# A nanobody against the sheet of an archaeal DUF4367 protein

The binder covers a surface built mostly from β-strands, with an aromatic patch, a run of polar and acidic side chains, and flanking loops. It belongs to a DUF4367 domain-containing protein from a Candidatus Aenigmatarchaeota archaeon, and the sequence shown may be a single domain.

Target: MYYRINKLCGREDYSVKFNGKIDSKIVNKILEVLKDFEVKSKSSDSIWLQKGDKRIFVFFYGEILFTNFTKDEVTSIVNSIVG

Starting nanobody: QVQLVESGGGLVQAGDSLRLSCAASGRTSSLFAMGWFRQALGKEREFVAVILWKFGYPYYTDSVKGRFTISRDNAKNTVYLQMNSLKPEDTAVYYCARADRPTVSLAYSPDIYDYWGQGTQVTVSS

Numbering is sequential along each chain and follows no antibody scheme. All structures and binding outcomes here are computed predictions, and none has been measured.

At the start, the binder's CDR2 lies across target Trp48, Phe57 and Phe59, while CDR3 runs alongside target Tyr61 and Glu63 and reaches Leu8. Each step applies mutations to the baseline, the best binder so far.

## The Glu63 strand and the aromatic patch

The first step combines p.Pro102Thr and p.Thr103Asp in CDR3, where the proline rests on target Tyr61 and the threonine grazes Tyr61 and Glu63. The variant underperforms in silico. Thr102 keeps the packing, and Asp103 forms a salt bridge with target Lys17 but sits near the like-charged Glu63. Binder Ser105 loses its side-chain hydrogen bond, and binder Phe32 leaves target Phe59. Repulsion or a looser loop may outweigh the new ion pair.

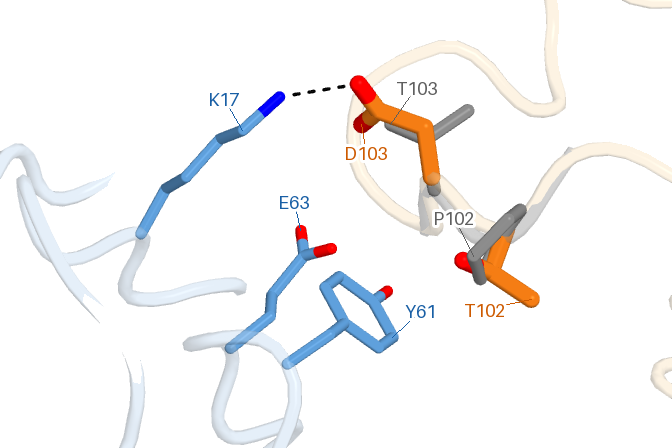
The p.Pro102Thr and p.Thr103Asp sites with target Lys17, Tyr61 and Glu63, with old side chains gray, new ones orange and target residues blue. Only one of the repeated predictions is pictured each time, with dashes for its possible hydrogen bonds; the discussion ignores those that don't recur across predictions.

In CDR2, p.Lys54Gly replaces a lysine that hydrogen-bonds to target Ser43 and pairs with Asp45, while p.Phe55Leu replaces a ring nestled among target Ser46, Trp48, Phe57 and Phe59. This pair underperforms in silico, and no reliable binding mode emerges. Removing polar anchoring and aromatic surface together probably leaves the loop too little to hold.

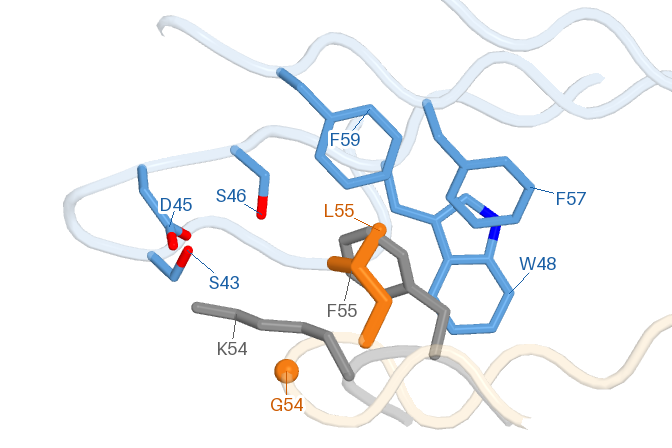
The p.Lys54Gly and p.Phe55Leu sites with target Ser43, Asp45, Ser46, Trp48, Phe57 and Phe59.

Next come p.Val104Pro and p.Ser105Ala. The valine touches target Phe59, Glu63 and Leu65, with backbone hydrogen bonds to Tyr61 and Glu63. The serine meets target Asn6 and bonds to Glu63 through both backbone and side chain. In silico the result underperforms, with its placement uncertain. Proline has no amide hydrogen to donate, so it plausibly disrupts the backbone pairing.

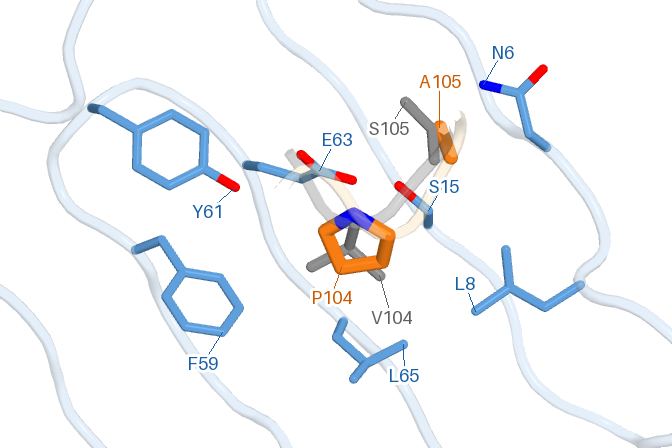
The p.Val104Pro and p.Ser105Ala sites with target Asn6, Leu8, Ser15, Phe59, Tyr61, Glu63 and Leu65.

With p.Phe55Glu and p.Ser105Leu, both the ring in the aromatic patch and the serine bonded to target Glu63 change. The design underperforms by a wide margin in silico and again finds no dependable pose. Burying a carboxylate among aromatic rings should be costly, though the leucine may contribute.

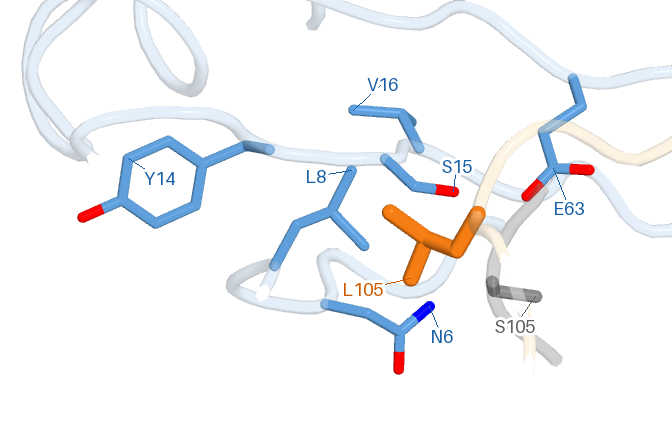
The p.Ser105Leu site with target Asn6, Leu8, Tyr14, Ser15, Val16 and Glu63, the variant laid onto the earlier design's pose.

The following step pairs p.Lys54Leu, at the link to target Ser43 and Asp45, with p.Ser105Tyr, beside target Asn6 and Glu63. It matches the baseline in silico and is not kept. Leu54 packs on target Phe59, and Tyr105 lies against Asn6 and Lys17 while retaining the backbone bond to Glu63. New packing may offset the lost polar contacts.

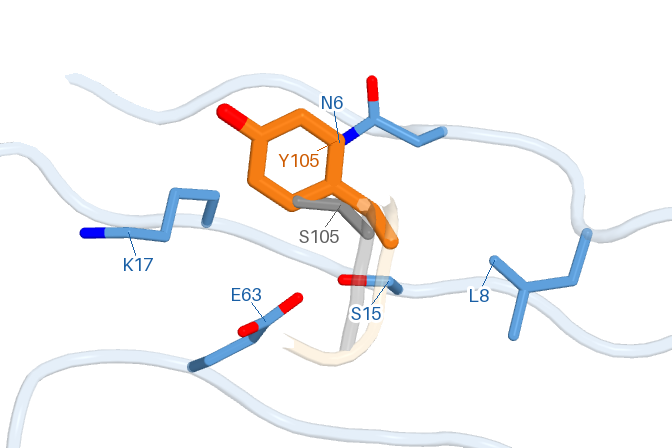
The p.Ser105Tyr site with target Asn6, Leu8, Ser15, Lys17 and Glu63.

## The Leu8 loop and the middle of the sheet

Two hydroxyls go with p.Ser105Ala and p.Tyr108Phe. The serine's bonds to target Glu63, and the tyrosine's bonds to the backbone of target Cys9 while its ring covers Leu8 and Cys9. This design strongly outperforms in silico and becomes the baseline. Both residues keep their packing, and Ala105 keeps the backbone bond. Binder Tyr57 now packs on target Arg11, and binder Tyr59 hydrogen-bonds to Asp13. Perhaps the hydroxyls cost more to desolvate than they repaid, but the two effects cannot be separated.

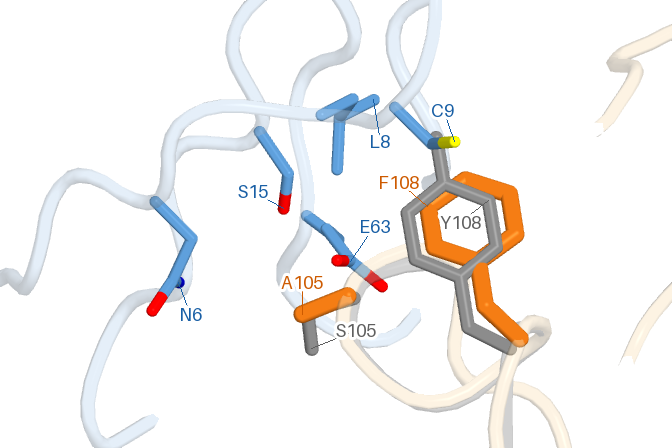
The p.Ser105Ala and p.Tyr108Phe sites with target Asn6, Leu8, Cys9, Ser15 and Glu63.

Leucines then enter through p.Tyr57Leu and p.Val104Leu. The tyrosine bonds to target Arg11 and packs on Arg11, Phe57 and Thr67, while the valine sits against target Phe59, Glu63 and Leu65. The variant underperforms badly in silico. Leu57 reaches only target Phe57, and Leu104 exchanges Phe59 for Ser15. Both seem to fit the sheet less well than the residues they replace.

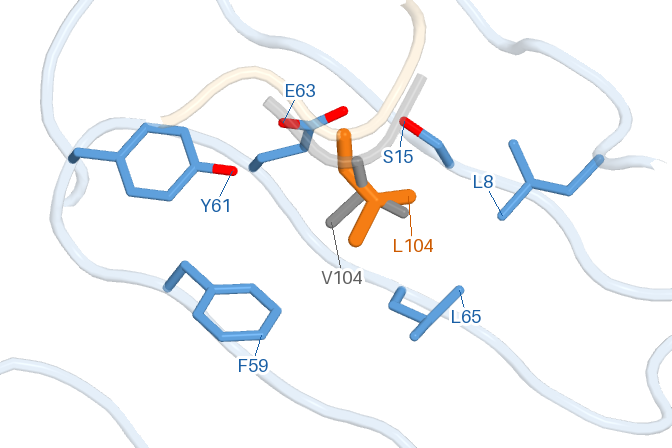
The p.Val104Leu site with target Leu8, Ser15, Phe59, Tyr61, Glu63 and Leu65.

The CDR3 mutations p.Leu106Gly and p.Ala107Met alter residues with no lasting target contact. The pair outperforms in silico and is carried forward. Neither new residue engages the target steadily, although binder Tyr57 gains packing on target Arg55. The contacts do not really explain the gain, which could come from loop conformation.

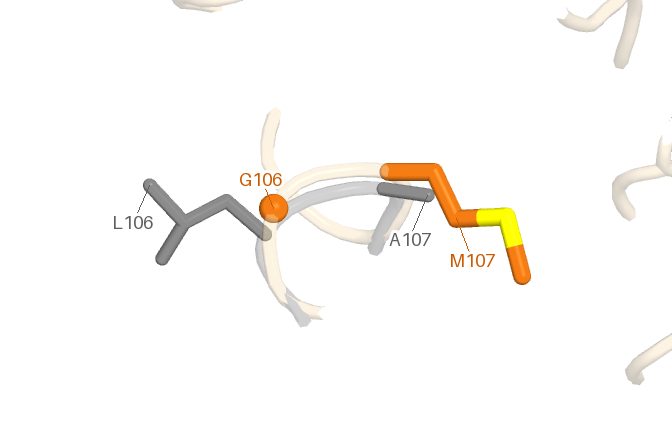
The p.Leu106Gly and p.Ala107Met sites, with no target residue near enough to draw.

Another step joins p.Phe55Pro, at the ring against target Ser46, Trp48, Phe57 and Phe59, to p.Phe108Trp, at the ring over target Leu8 and Cys9. It underperforms severely in silico. Trp108 keeps the same partners, but Pro55 touches only target Phe57. Binder Lys54 loses target Ser43, and framework Lys65 approaches the like-charged target Arg11. The largely vacated aromatic patch is a likely cause.

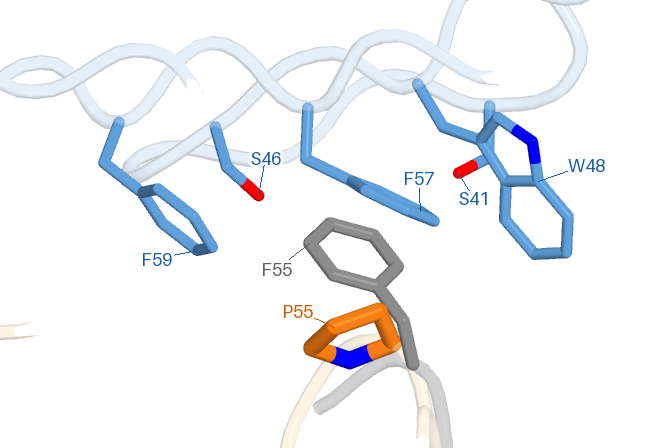
The p.Phe55Pro site with target Ser41, Ser46, Trp48, Phe57 and Phe59.

In CDR1, p.Phe32Ile replaces a ring lying on target Phe59 and Tyr61. It comes with p.Val104Asp, at the valine that packs on target Phe59 and Leu65 and bonds to Glu63. In silico this design underperforms heavily, and the binder shifts. Ile32 keeps its partners, but Asp104 only brushes target Lys17. Binder contacts with target Asn6, Asp13 and Ser43 are lost despite new packing by binder Leu52 and Phe55. An acid probably cannot settle between hydrophobic residues and Glu63.

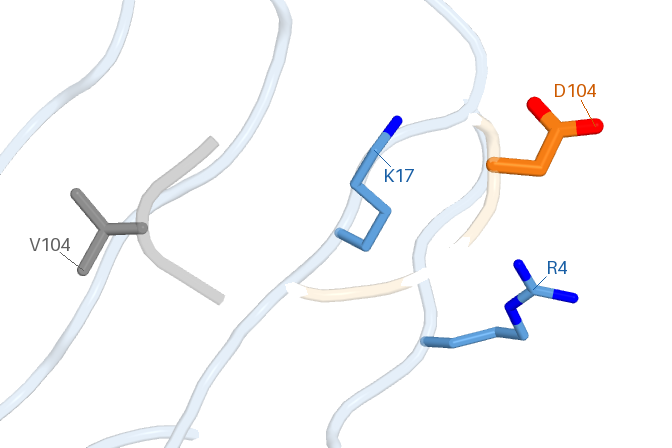
The p.Val104Asp site with target Arg4 and Lys17, the old binder laid onto the new pose.

Two rings grow with p.Tyr57Trp and p.Phe108Trp. The first lies on target Arg11, Arg55, Phe57 and Thr67, the second on target Leu8 and Cys9. The variant underperforms markedly in silico. Trp57 loses Arg11, Trp108 finds no new partner, and binder Tyr59 loses its bond to target Asp13. Binder Pro102 gains a backbone bond to target Tyr61, but the extra bulk may unsettle the loops.

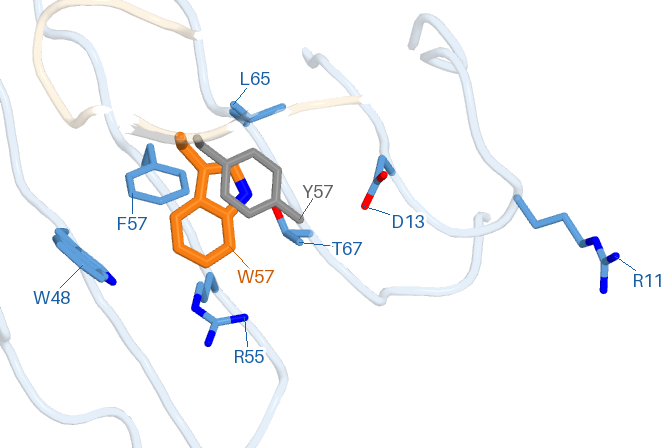
The p.Tyr57Trp site with target Arg11, Asp13, Trp48, Arg55, Phe57, Leu65 and Thr67.

Aliphatic side chains arrive with p.Thr103Ile, at the glancing contact with target Tyr61 and Glu63, and p.Phe108Leu, over target Leu8 and Cys9. Together they underperform substantially in silico. Both keep their partners, while binder Phe32 loses target Tyr61 and binder Pro102 gains a backbone bond to it. These small changes leave the size of the drop unexplained.

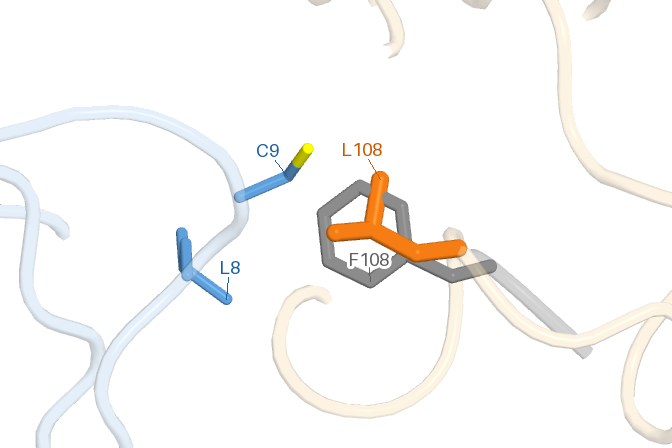
The p.Phe108Leu site with target Leu8 and Cys9.

## Around target Phe59 and Tyr61

Here p.Leu52Met changes a CDR2 residue touching target Phe59, and p.Pro102Tyr changes the proline on target Tyr61. The combination underperforms in silico. Met52 moves to target Leu65, and Tyr102 trades packing on Tyr61 for a backbone bond. CDR1 rearranges: binder Ser30 and Leu31 reach target Asp45, and Leu31 also meets Phe59, but Phe32 loses both its aromatic partners. That exchange appears unfavorable.

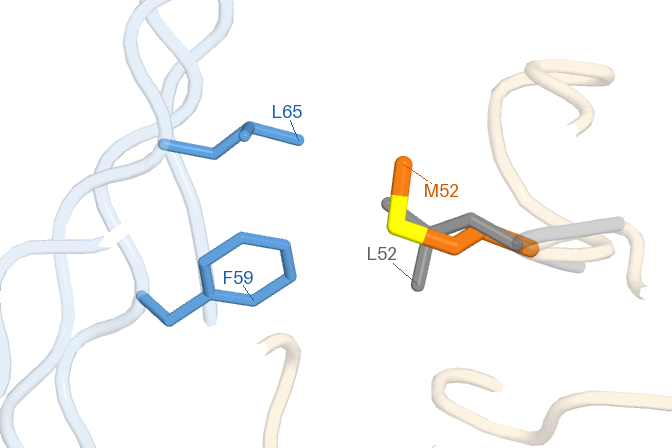
The p.Leu52Met site with target Phe59 and Leu65.

The aromatic patch is revisited with p.Phe55Leu, alongside p.Pro102Asn at the contact with target Tyr61. This design underperforms in silico. Asn102 still packs on Tyr61, but Leu55 retains only target Phe57. Binder Phe32, Lys54 and Tyr57 lose target Phe59, Ser43 and Arg55, respectively. Leucine seems too small to span the patch.

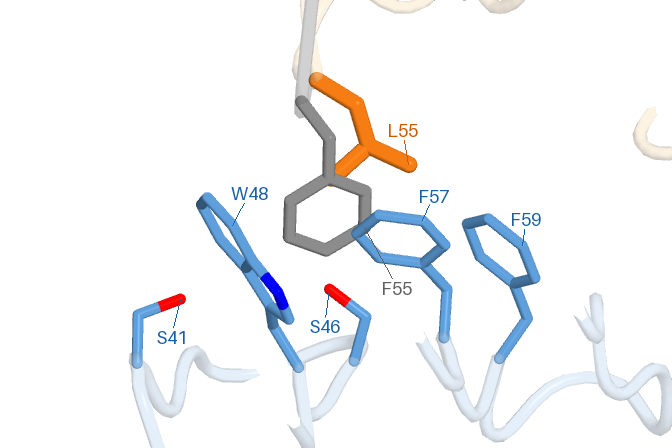
The p.Phe55Leu site with target Ser41, Ser46, Trp48, Phe57 and Phe59.

Then p.Phe32Tyr adds a hydroxyl to the ring on target Phe59 and Tyr61, and p.Ala105Ile enlarges the residue against target Asn6 and Glu63. In silico the pair underperforms sharply. Ile105 keeps alanine's contacts, whereas Tyr32 merely skims Tyr61. The hydroxyl may displace the ring, or β-branching may strain position 105. Size alone is a poor explanation there, since tyrosine was accommodated earlier.

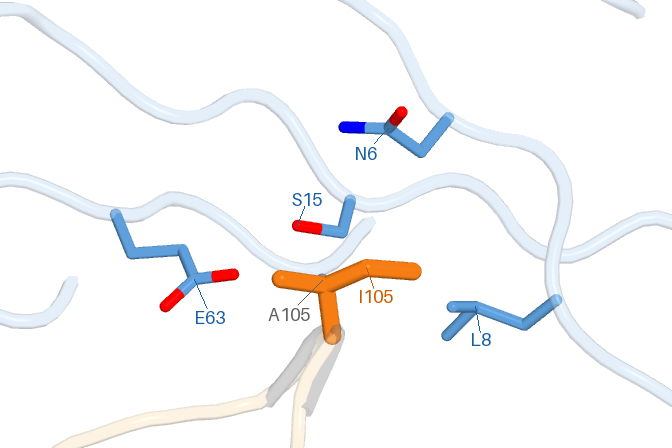
The p.Ala105Ile site with target Asn6, Leu8, Ser15 and Glu63.

The mutation p.Phe55Trp enlarges the ring in the aromatic patch, while p.Phe108Tyr restores the original residue over target Leu8 and Cys9. The variant greatly underperforms in silico. Tyr108 regains its bond to the Cys9 backbone, but Trp55 loses target Ser46 and Trp48. Binder Phe32 also leaves target Phe59, and binder Val104 leaves Leu65. The indole probably fits poorly, and the returning hydroxyl may add to the cost.

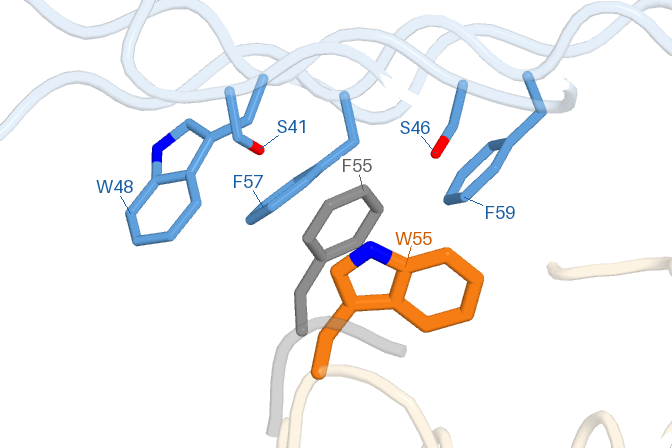
The p.Phe55Trp site with target Ser41, Ser46, Trp48, Phe57 and Phe59.

Next, p.Phe32Tyr returns at the contact with target Phe59 and Tyr61, now with p.Ala105Thr beside target Asn6 and Glu63. Once more the design underperforms by a large margin in silico. Tyr32 holds only Phe59, and Thr105 preserves alanine's contacts. Both Tyr32 variants also carry a β-branched residue at 105, so either feature could be responsible.

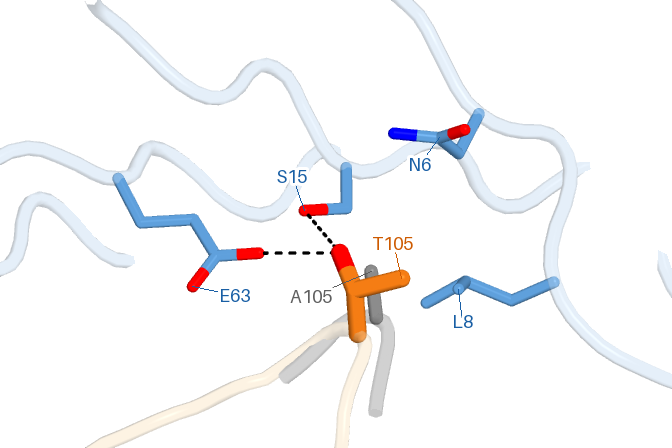
The p.Ala105Thr site with target Asn6, Leu8, Ser15 and Glu63.

With p.Leu52Ile and p.Thr103Ser, the changes fall on the leucine against target Phe59 and the threonine grazing target Tyr61 and Glu63. This variant outperforms in silico and becomes the baseline. Ile52 only lightly touches target Phe59 and Leu65, Ser103 remains peripheral, and binder Phe32 loses Tyr61. The contacts offer no clear reason, though the loops may sit more comfortably.

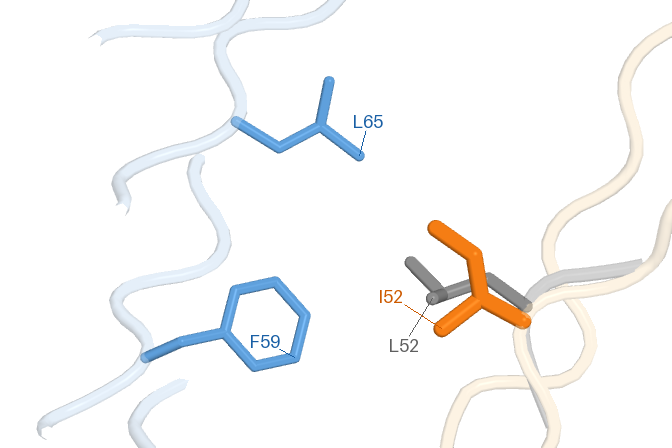
The p.Leu52Ile site with target Phe59 and Leu65.

## What this surface asks of a binder

The best design carries p.Leu52Ile, p.Thr103Ser, p.Ser105Ala, p.Leu106Gly, p.Ala107Met and p.Tyr108Phe. It far outperforms the starting nanobody in silico, with a confidently predicted interface.

Final sequence: QVQLVESGGGLVQAGDSLRLSCAASGRTSSLFAMGWFRQALGKEREFVAVIIWKFGYPYYTDSVKGRFTISRDNAKNTVYLQMNSLKPEDTAVYYCARADRPSVAGMFSPDIYDYWGQGTQVTVSS

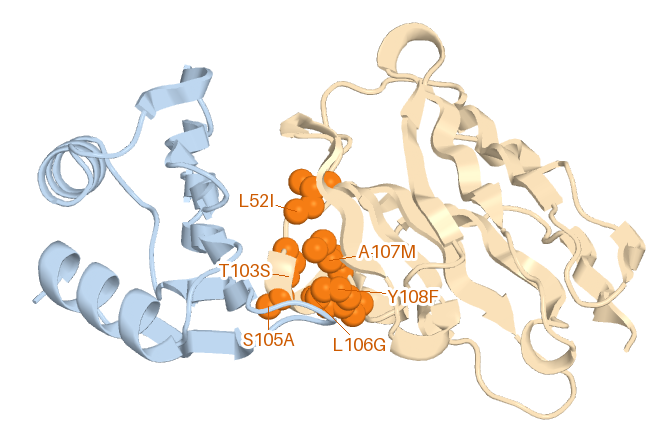
The whole final complex, with the target pale blue, the binder pale orange and side chains that differ from the start as orange spheres.

Because mutations came in pairs, preferences at single positions remain inferences. In CDR2, the predictions favor phenylalanine at 55 to span target Ser46, Trp48, Phe57 and Phe59, and tyrosine at 57 against target Arg11, Phe57 and Thr67. Binder Tyr59 bonds to target Asp13 and Lys54 pairs with Asp45, although a variant with Leu54 holds level. From CDR1, Phe32 adds packing on target Phe59.

In CDR3, they favor proline at 102 on target Tyr61, and a compact, hydrophobic valine at 104 with its backbone free to bond to Tyr61 and Glu63. Alanine at 105 continues that pairing, and phenylalanine at 108 covers target Leu8 and Cys9. Positions with little direct contact, namely 52, 103, 106 and 107, offer room for tuning.

The predictions argue against acids at binder positions 55, 103 and 104, proline at 55 or 104, and tryptophan or leucine at 55, 57 and 108. They also disfavor Tyr32 combined with a β-branched residue at 105. Overall, they favor rings sized to their sites and intact backbone pairing over extra bulk or additional side-chain hydrogen bonds.